The surface this nanobody covers is a patch of strands and loops, where hydrophobic side chains lie among glycines and a few charged residues. It belongs to a bacterial restriction alleviation protein of the Lar family.

Target: MDILESCPFCGSQHAKSSEVDIGGWMVECMDCHATGPMGRTEALSVTAWNRRHRQTPVHSQSVATAA

Starting nanobody: EVQLQASGGGLVQAGGSLRLSCAASGRTGHNRIDAWFRQAPGKEREFVTAILVALGLTSYTDSVKGRFTISRDNAKNTVYLEMNSLKPEDTAVYYCATGEFSVKRKVKNPETYTYWGQGTQVTVSS

Computed backbone of the complex, before any changes:
């Protein structure tokens, strides 16, 4: 399982992966409370969280043109 | 803001089937959860079932497992409840609800859900 990367919204190192009661997993930043996409396993939720880090505001110009 | 319109209720004999629909308008987040609750006369609203939209994960209250099925048509932004093998104790107003799911929320807690439909009556005669 990959290591949780910093929060893409506030830079915090205090993100946590947790199982939720519907049976999936999600990452939440404990400082700004941003949430990542849910995954069917803990590893998948971490992967989804880390993918958001690589796609976040450093390159946000490419996605800023929402209609 | 999301608006929900529940429909499909009616009167049916025990052992029968019904399909409820809940059409939604408005935006959803990436962790959207849709649910059905029901309320019989003189009772508190109780959880029936939910679906986590992105993953298709479902939860059912024990009394409906194997008889009820939640599903969703993403193109129509509509959630369904297929009800089979209906019993008189299933008689209630059925409410659809939607919310954004998170670590702090519980699937069976009505406070998890931000938007609620007006309900549709299901009556099961013996």
């Amino acid at each position: 399982m990959d290591i949780l990367e910093s929060c893409p919204f506030c830079g915090s190192q205090h993100a946590k992966s947790s199982e939720v009661d519907i049976g999936g997993w999600m990452v939440e930043c404990m400082d700004c409370h941003a949430t990542g996409p849910m995954g069917r396993t803990e590893a998948l939720s971490v992967t989804a969280w880390n993918r958001r880090h690589r796609q976040t505001p450093v390159h946000s110009q490419s996605v800023a043109t929402a209609a | 803001e999301v608006q929900l319109q529940a429909s499909g209720g009616g009167l049916v004999q025990a052992g029968g089937s019904l399909r409820l629909s809940c059409a939604a308008s408005g935006r959803t987040g990436h962790n959207r959860i849709d649910a059905w609750f029901r309320q019989a006369p003189g009772k508190e609203r109780e959880f029936v079932t939910a679906i986590l939209v992105a993953l298709g994960l479902t939860s059912y209250t024990d009394s409906v497992k194997g008889r009820f099925t939640i599903s969703r048509d993403n193109a129509k932004n509509t959630v369904y409840l297929e009800m089979n093998s209906l019993k008189p104790e299933d008689t209630a107003v059925y409410y659809c609800a939607t919310g954004e799911f998170s670590v702090k929320r519980k699937v069976k807690n009505p406070e998890t859900y931000t938007y609620w439909g007006q309900g549709t009556q299901v009556t099961v005669s013996s």

All structures and binding changes here are computed by a model, not measured. Numbering runs sequentially along each chain, without an antibody scheme. Substitutions are always in the binder, and each variant is built on and compared with the running best, initially the starting design.

Binder Ile33 grazes target Ile22, while Val103 in CDR3 rests on target Ser18, Val20 and Met26. Would Ile33Met + Val103Met hold the target more firmly?

Prediction: No, about as firmly, so neither is kept. Met33 meets Ile22 and Met103 reaches from target Lys16 to Glu28, but binder Phe101 leaves Ile22. Wider contact brings no net gain.

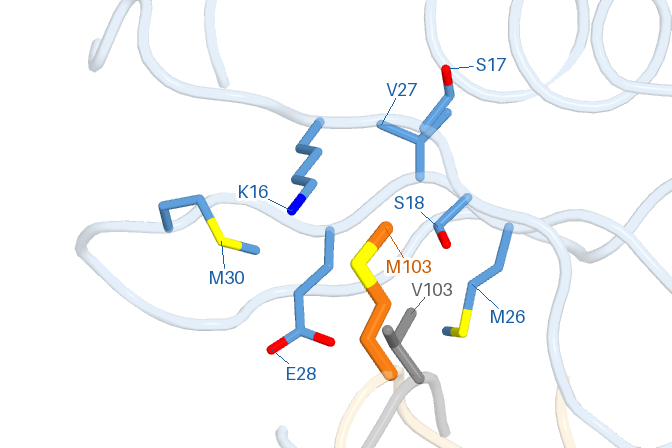
Val103Met, old side chain gray and new orange, with target residues including Ser18, Met26 and Glu28 in blue. In every panel, a dashed line is a polar contact in that particular model; the discussion ignores those that don't recur across predictions.

Phe101 in CDR3 lies against target Val20 and Ile22. Is there any benefit from Phe101Ile?

Prediction: Yes, a benefit, and it becomes the running best. Ile101 keeps only Val20, but binder Leu57, Ser59 and Lys106 gain contacts along target Asp21 to Gly23. The smaller hydrophobe may let that loop settle closer.

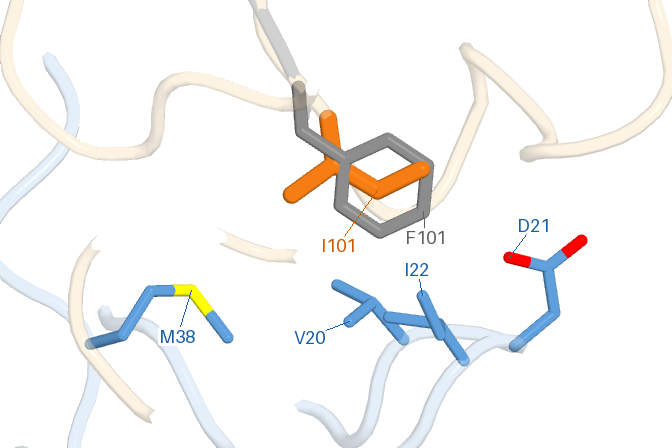
Phe101Ile beside target Val20 and Ile22.

Leu57 in CDR2 touches target Gly23, and Ser102 skims target Val20 and Met26. What does Leu57Tyr + Ser102Thr do to binding?

Prediction: Improvement, and both are kept. Tyr57 covers target Gly23 and Gly24 and hydrogen-bonds to Arg40, while Thr102 meets Met26. Glycines leave backbone exposed, which plausibly suits a flat ring, though either substitution could be responsible.

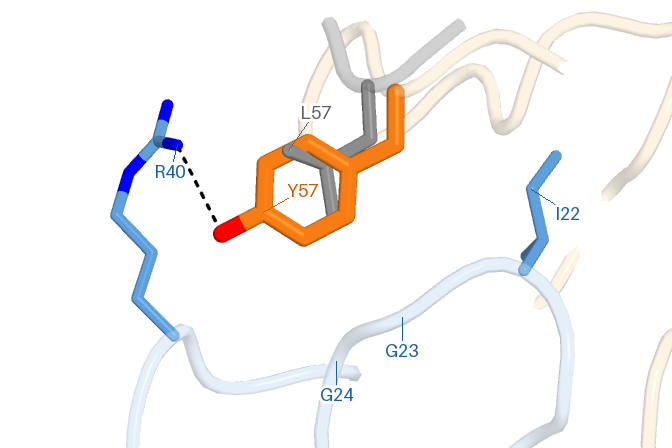
Leu57Tyr with target Gly23, Gly24 and Arg40.

Leu55 in CDR2 contacts target Met38 and Arg40, its backbone hydrogen-bonding to the latter; Thr102 touches target Met26. Does Leu55Tyr + Thr102Asp improve binding?

Prediction: No, a regression. Both positions keep their partners, but binder His30 loses its hydrogen bonds to target Thr35 and Gly36. The larger ring or the new charge may unsettle the fit.

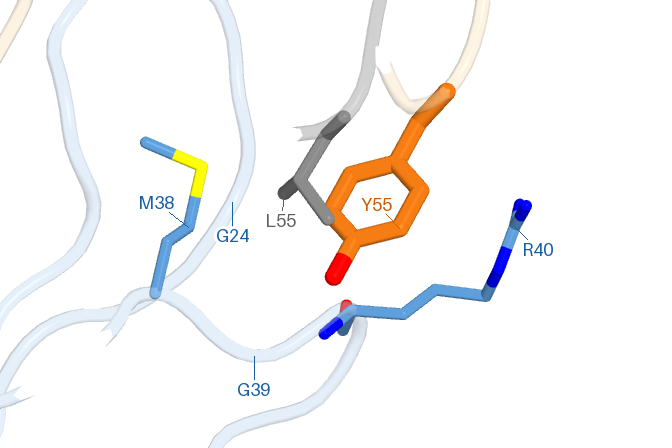
Leu55Tyr near target Met38, Gly39 and Arg40.

In CDR2, Leu52 sits on target Ile22 and Met38, and Ser59 on Ile22. Would Leu52Pro + Ser59Thr tighten the hold?

Prediction: No, the hold is far weaker, and the model cannot place the binder reliably. Proline may distort CDR2, although its effect is not isolated.

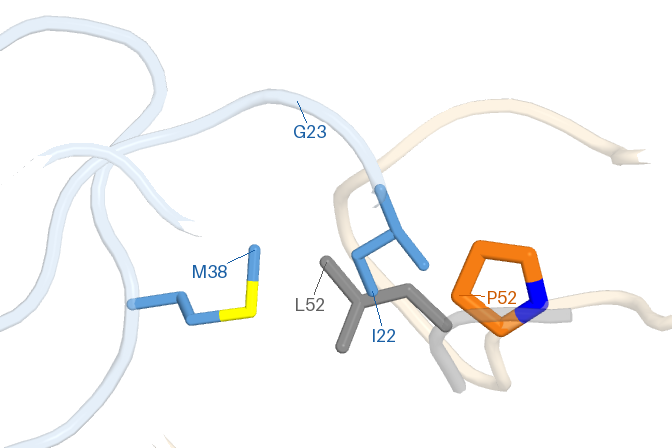
Leu52Pro near target Ile22 and Met38.

Ile101 and Thr102 cover target Val20 and Met26, respectively. Does Ile101Asn + Thr102Asp offer any benefit?

Prediction: None; it is a serious liability, with no dependable binding geometry. Burying an amide and a carboxylate against hydrophobic side chains is probably costly.

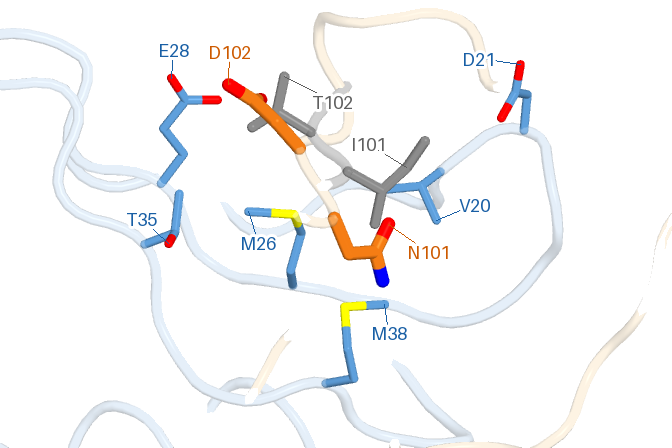
Ile101Asn + Thr102Asp laid onto the earlier pose, near target Val20 and Met26.

Ala50 brushes target Ile22, and Tyr57 spans target Gly23, Gly24 and Arg40. Which word describes the effect of Ala50Met + Tyr57Leu?

Prediction: Decline. Both new side chains gather on Ile22, which binder Ile33 and Ser59 leave. Losing tyrosine's glycine coverage and hydrogen bond likely contributes.

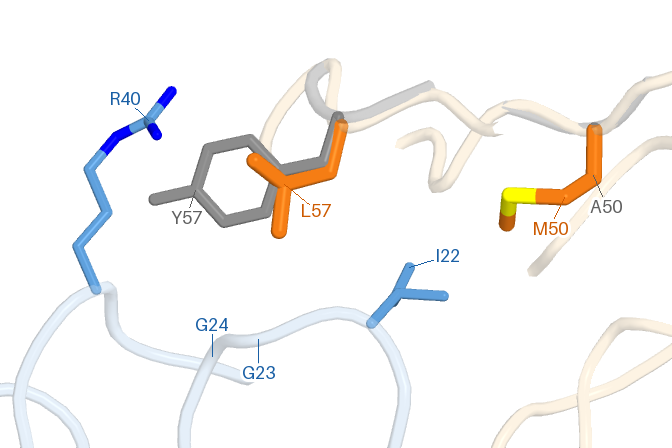
Ala50Met + Tyr57Leu near target Ile22, Gly23 and Arg40, with the old binder laid onto the new pose.

Gly29 in CDR1 has no lasting target contact, and Val103 now touches target Ser18. Is Gly29Ser + Val103Pro an improvement?

Prediction: Yes, an improvement, and the new running best. Pro103 lies across target Ser18, Val20 and Met26, while Ser29 stays clear. Proline may steady CDR3 against these strands, but an indirect role for serine remains possible.

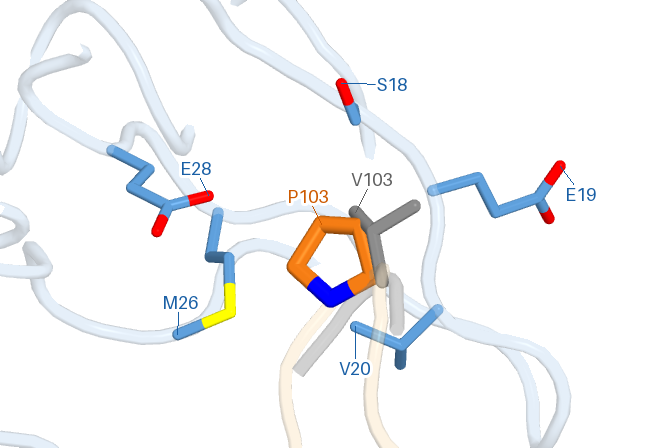
Val103Pro by target Ser18, Val20 and Met26, with the old binder laid onto the new pose.

His30 in CDR1 hydrogen-bonds to target Thr35 and Gly36 and touches Pro37; Ile101 rests on target Val20. Would His30Asn + Ile101Trp grip more firmly?

Prediction: No, much less firmly. Trp101 reaches widely, from target Val20 to Met38, but the binder shifts and Asn30 loses contact. The bulky ring may pry CDR1 away.

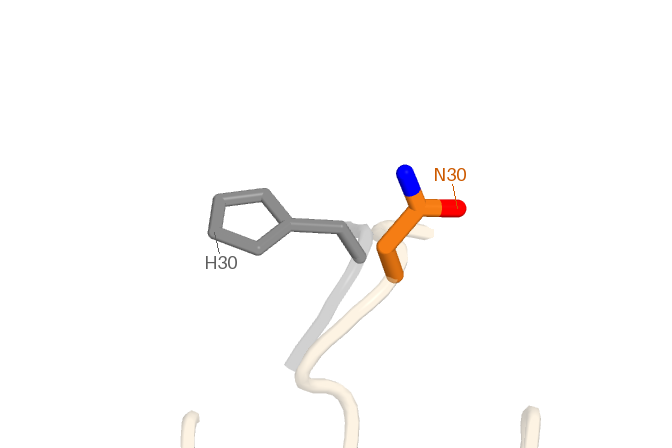
His30Asn, with the old binder laid onto the new pose and no target residue near enough to draw.

Tyr57 lies over target Gly23, Gly24 and Arg40, hydrogen-bonding to the arginine. Is anything gained by Tyr57Trp?

Prediction: Nothing; it is a major liability. Trp57 additionally touches target Met38 and Gly39, but both its own position and binder Leu55 lose hydrogen bonds to Arg40. Tyrosine's size and hydroxyl appear to matter more than area covered.

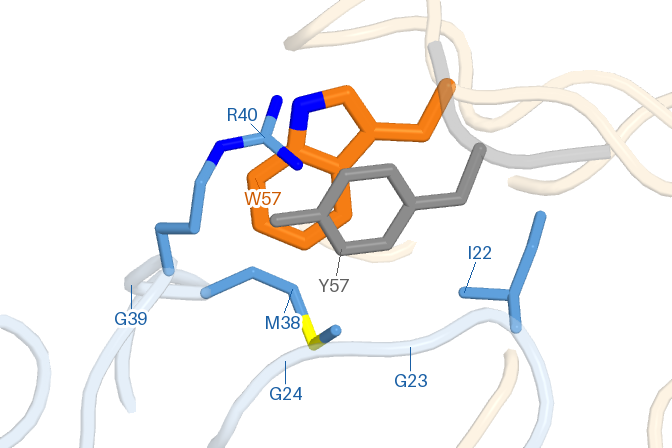
Tyr57Trp among target Gly23, Gly24, Met38 and Arg40.

Arg27 in CDR1 makes no persistent contact, and Ser59 touches target Ile22. What is the consequence of Arg27Asn + Ser59Gly?

Prediction: None, and the running best stands. Asn27 also stays clear, and Gly59 only grazes Ile22, suggesting that serine's contact is dispensable.

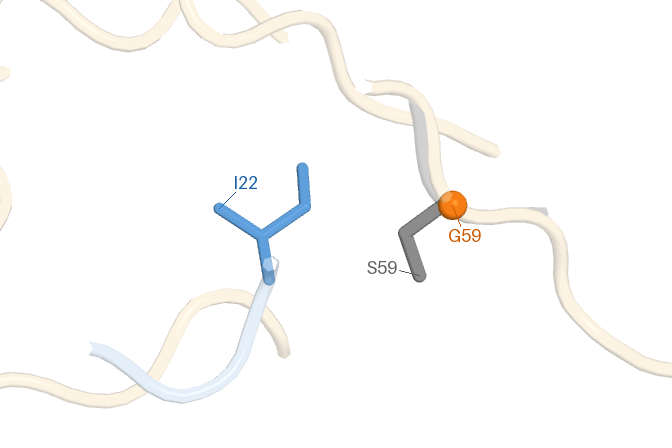
Ser59Gly beside target Ile22.

In CDR1, Asn31 leans on target Met26 and Met38, and Ile33 on target Ile22. Does Asn31Ser + Ile33Thr bind better?

Prediction: No, it regresses. Ser31 scarcely reaches Met26 and Thr33 loses contact. The smaller polar side chains probably leave hydrophobic surface uncovered.

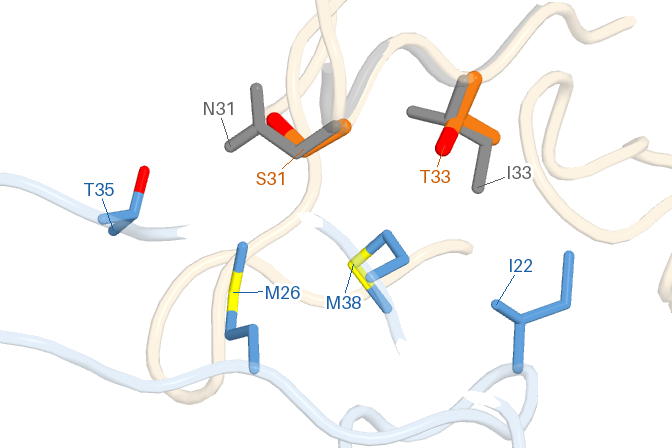
Asn31Ser + Ile33Thr near target Ile22, Met26 and Met38.

Leu55 nestles against target Met38 and Arg40, and Ile101 against target Val20. With Leu55Tyr + Ile101Arg, would the binder hold on better?

Prediction: No, far less firmly, and no trustworthy pose emerges. Arginine's charge seems ill suited to Val20, but the tyrosine may also be at fault.

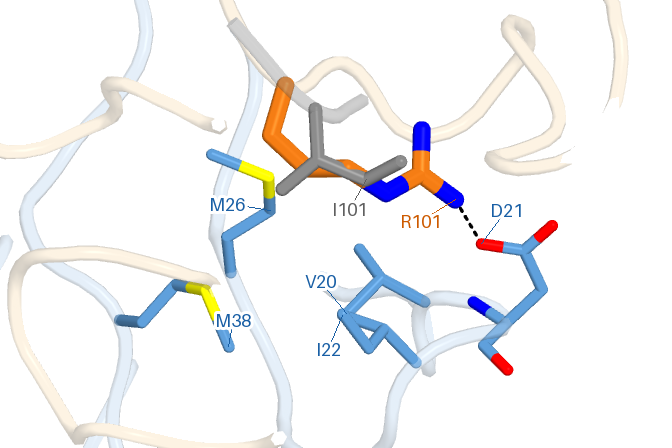
Ile101Arg near target Val20 and Ile22.

His30 bonds to target Thr35 and Gly36, while Leu55 engages target Met38 and Arg40. Is there any advantage in His30Asn + Leu55Phe?

Prediction: None; the pair is a liability. Asn30 retains only target Pro37, and Phe55 adds Gly39 but lacks the backbone bond to Arg40. Lost hydrogen bonds at both sites could explain this.

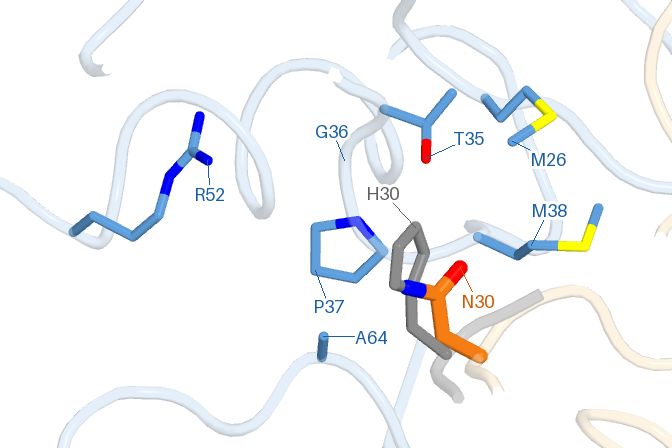
His30Asn by target Thr35, Gly36 and Pro37.

Leu55 and Tyr57 both touch and hydrogen-bond to target Arg40. How does one word sum up Leu55Asp + Tyr57Arg?

Prediction: Decline, a steep one. Asp55 leaves the surface without pairing with Arg40, and Arg57 turns to target Ile22 and Gly23. This corner apparently prefers uncharged packing.

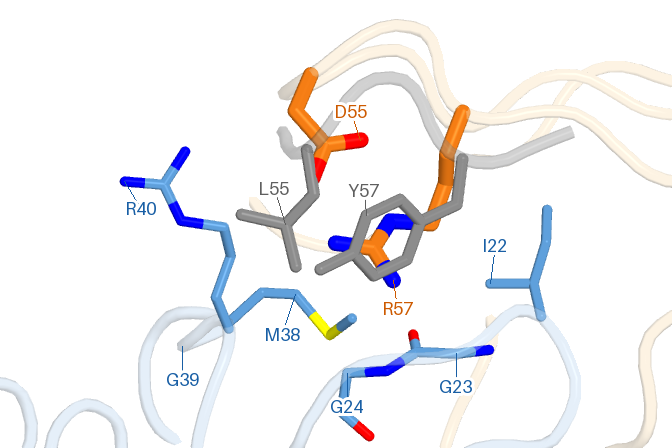
Leu55Asp + Tyr57Arg near target Gly23, Met38 and Arg40.

In CDR3, Arg105 just brushes target Asp21, and Thr112 has no stable contact. Does Arg105Phe + Thr112Asp improve binding?

Prediction: Yes, an improvement, and both carry forward. Neither gains contact; binder Pro103 picks up target Glu28, while His30 loses packing but keeps its hydrogen bonds. These contacts do not explain the gain.

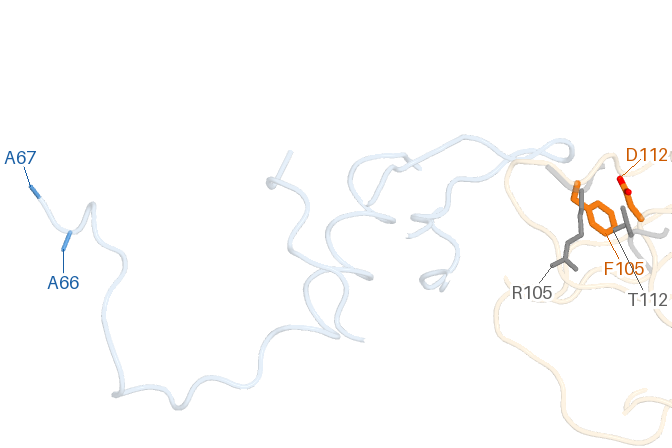
Arg105Phe + Thr112Asp with target Ala66 and Ala67.

Ile33 presses on target Ile22, which Ile51 in CDR2 hardly reaches. Would Ile33Leu + Ile51Arg give a firmer hold?

Prediction: No, a weaker one. Leu33 keeps Ile22, binder Ser59 loses it, and Arg51 makes no lasting contact. Position 51 usually faces a nanobody's core, so arginine may disturb CDR2's support.

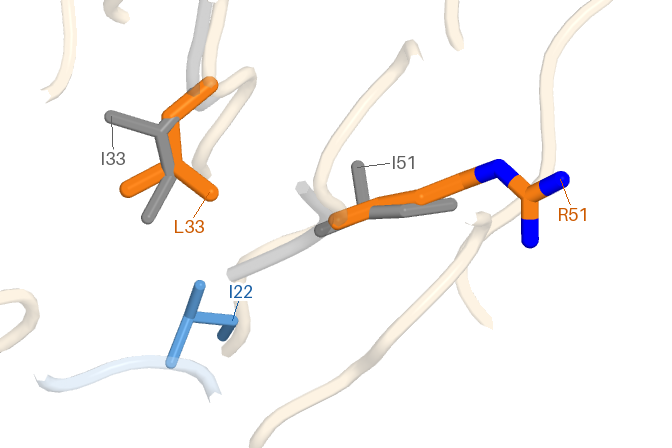
Ile33Leu + Ile51Arg around target Ile22.

Leu55 still rests on target Met38 and Arg40, with its backbone bond to Arg40. Any benefit from Leu55Tyr alone?

Prediction: None; it is a severe liability. Tyr55 bonds to Met38's backbone instead, and binder His30 loses its bonds to target Thr35 and Gly36. That loss also accompanied Leu55Tyr + Thr102Asp, suggesting the ring disrupts CDR1's fit from a distance.

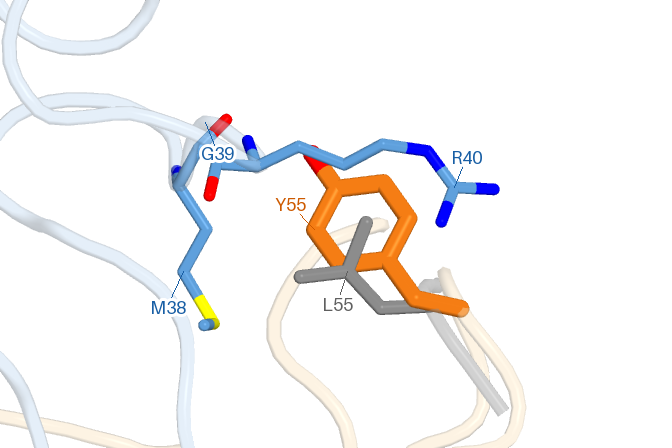
Leu55Tyr by target Met38, Gly39 and Arg40, with the old binder laid onto the new pose.

Near Leu55's contacts with target Met38 and Arg40, Thr58 skims target Ile22. What follows from Leu55Val + Thr58Arg?

Prediction: Decline, and a large one. Val55 preserves those contacts and Arg58 remains marginal, but binder His30 loses a bond to target Thr35, and Ile33 leaves Ile22. The binder may sit differently, though which substitution causes this is unclear.

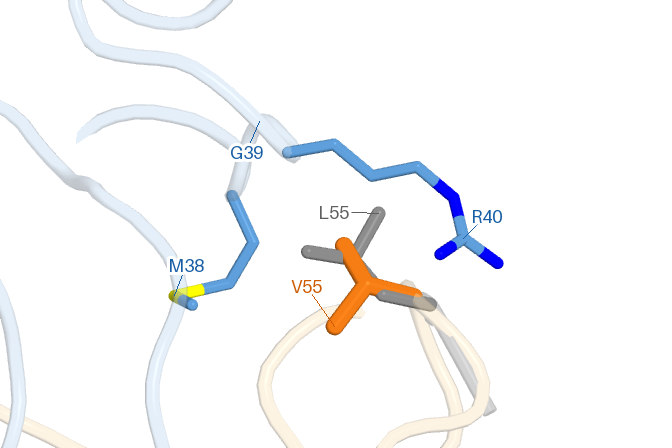
Leu55Val by target Met38 and Arg40, with the old binder laid onto the new pose.

The best design overall carries Gly29Ser + Leu57Tyr + Phe101Ile + Ser102Thr + Val103Pro + Arg105Phe + Thr112Asp. It is predicted to bind far better than the start, with a confidently modelled interface.

Final nanobody: EVQLQASGGGLVQAGGSLRLSCAASGRTSHNRIDAWFRQAPGKEREFVTAILVALGYTSYTDSVKGRFTISRDNAKNTVYLEMNSLKPEDTAVYYCATGEITPKFKVKNPEDYTYWGQGTQVTVSS

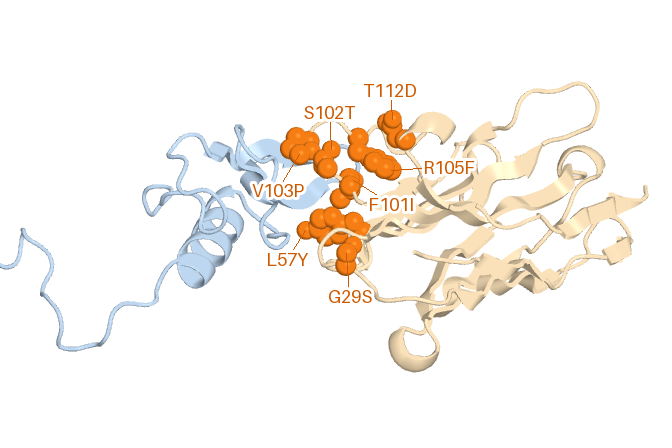
The final complex, target pale blue and binder pale orange, with side chains that differ from the start as orange spheres.

For this target, the predictions favor moderate hydrophobic side chains: binder Ile101 on target Val20, Ile33 and Leu52 around Ile22, and Pro103 across Ser18, Met26 and Glu28. They favor leucine at binder position 55 against target Met38 and Arg40, and tyrosine at 57 over Gly23 and Gly24. Hydrogen bonds complete the interface, from binder His30 to target Thr35 and Gly36, and from the backbones of binder Leu55 and Val107 to target Arg40 and Asp21, respectively.

They disfavor tyrosine at binder position 55 and tryptophan at 57, even as single substitutions. With less certainty, since these come in pairs, they discourage polar, charged or bulky residues at 101, charges at 55 and 57, proline at 52, and shrinking 31 and 33. Extra contact is best avoided when it costs the hydrogen bonds at His30 or Leu55.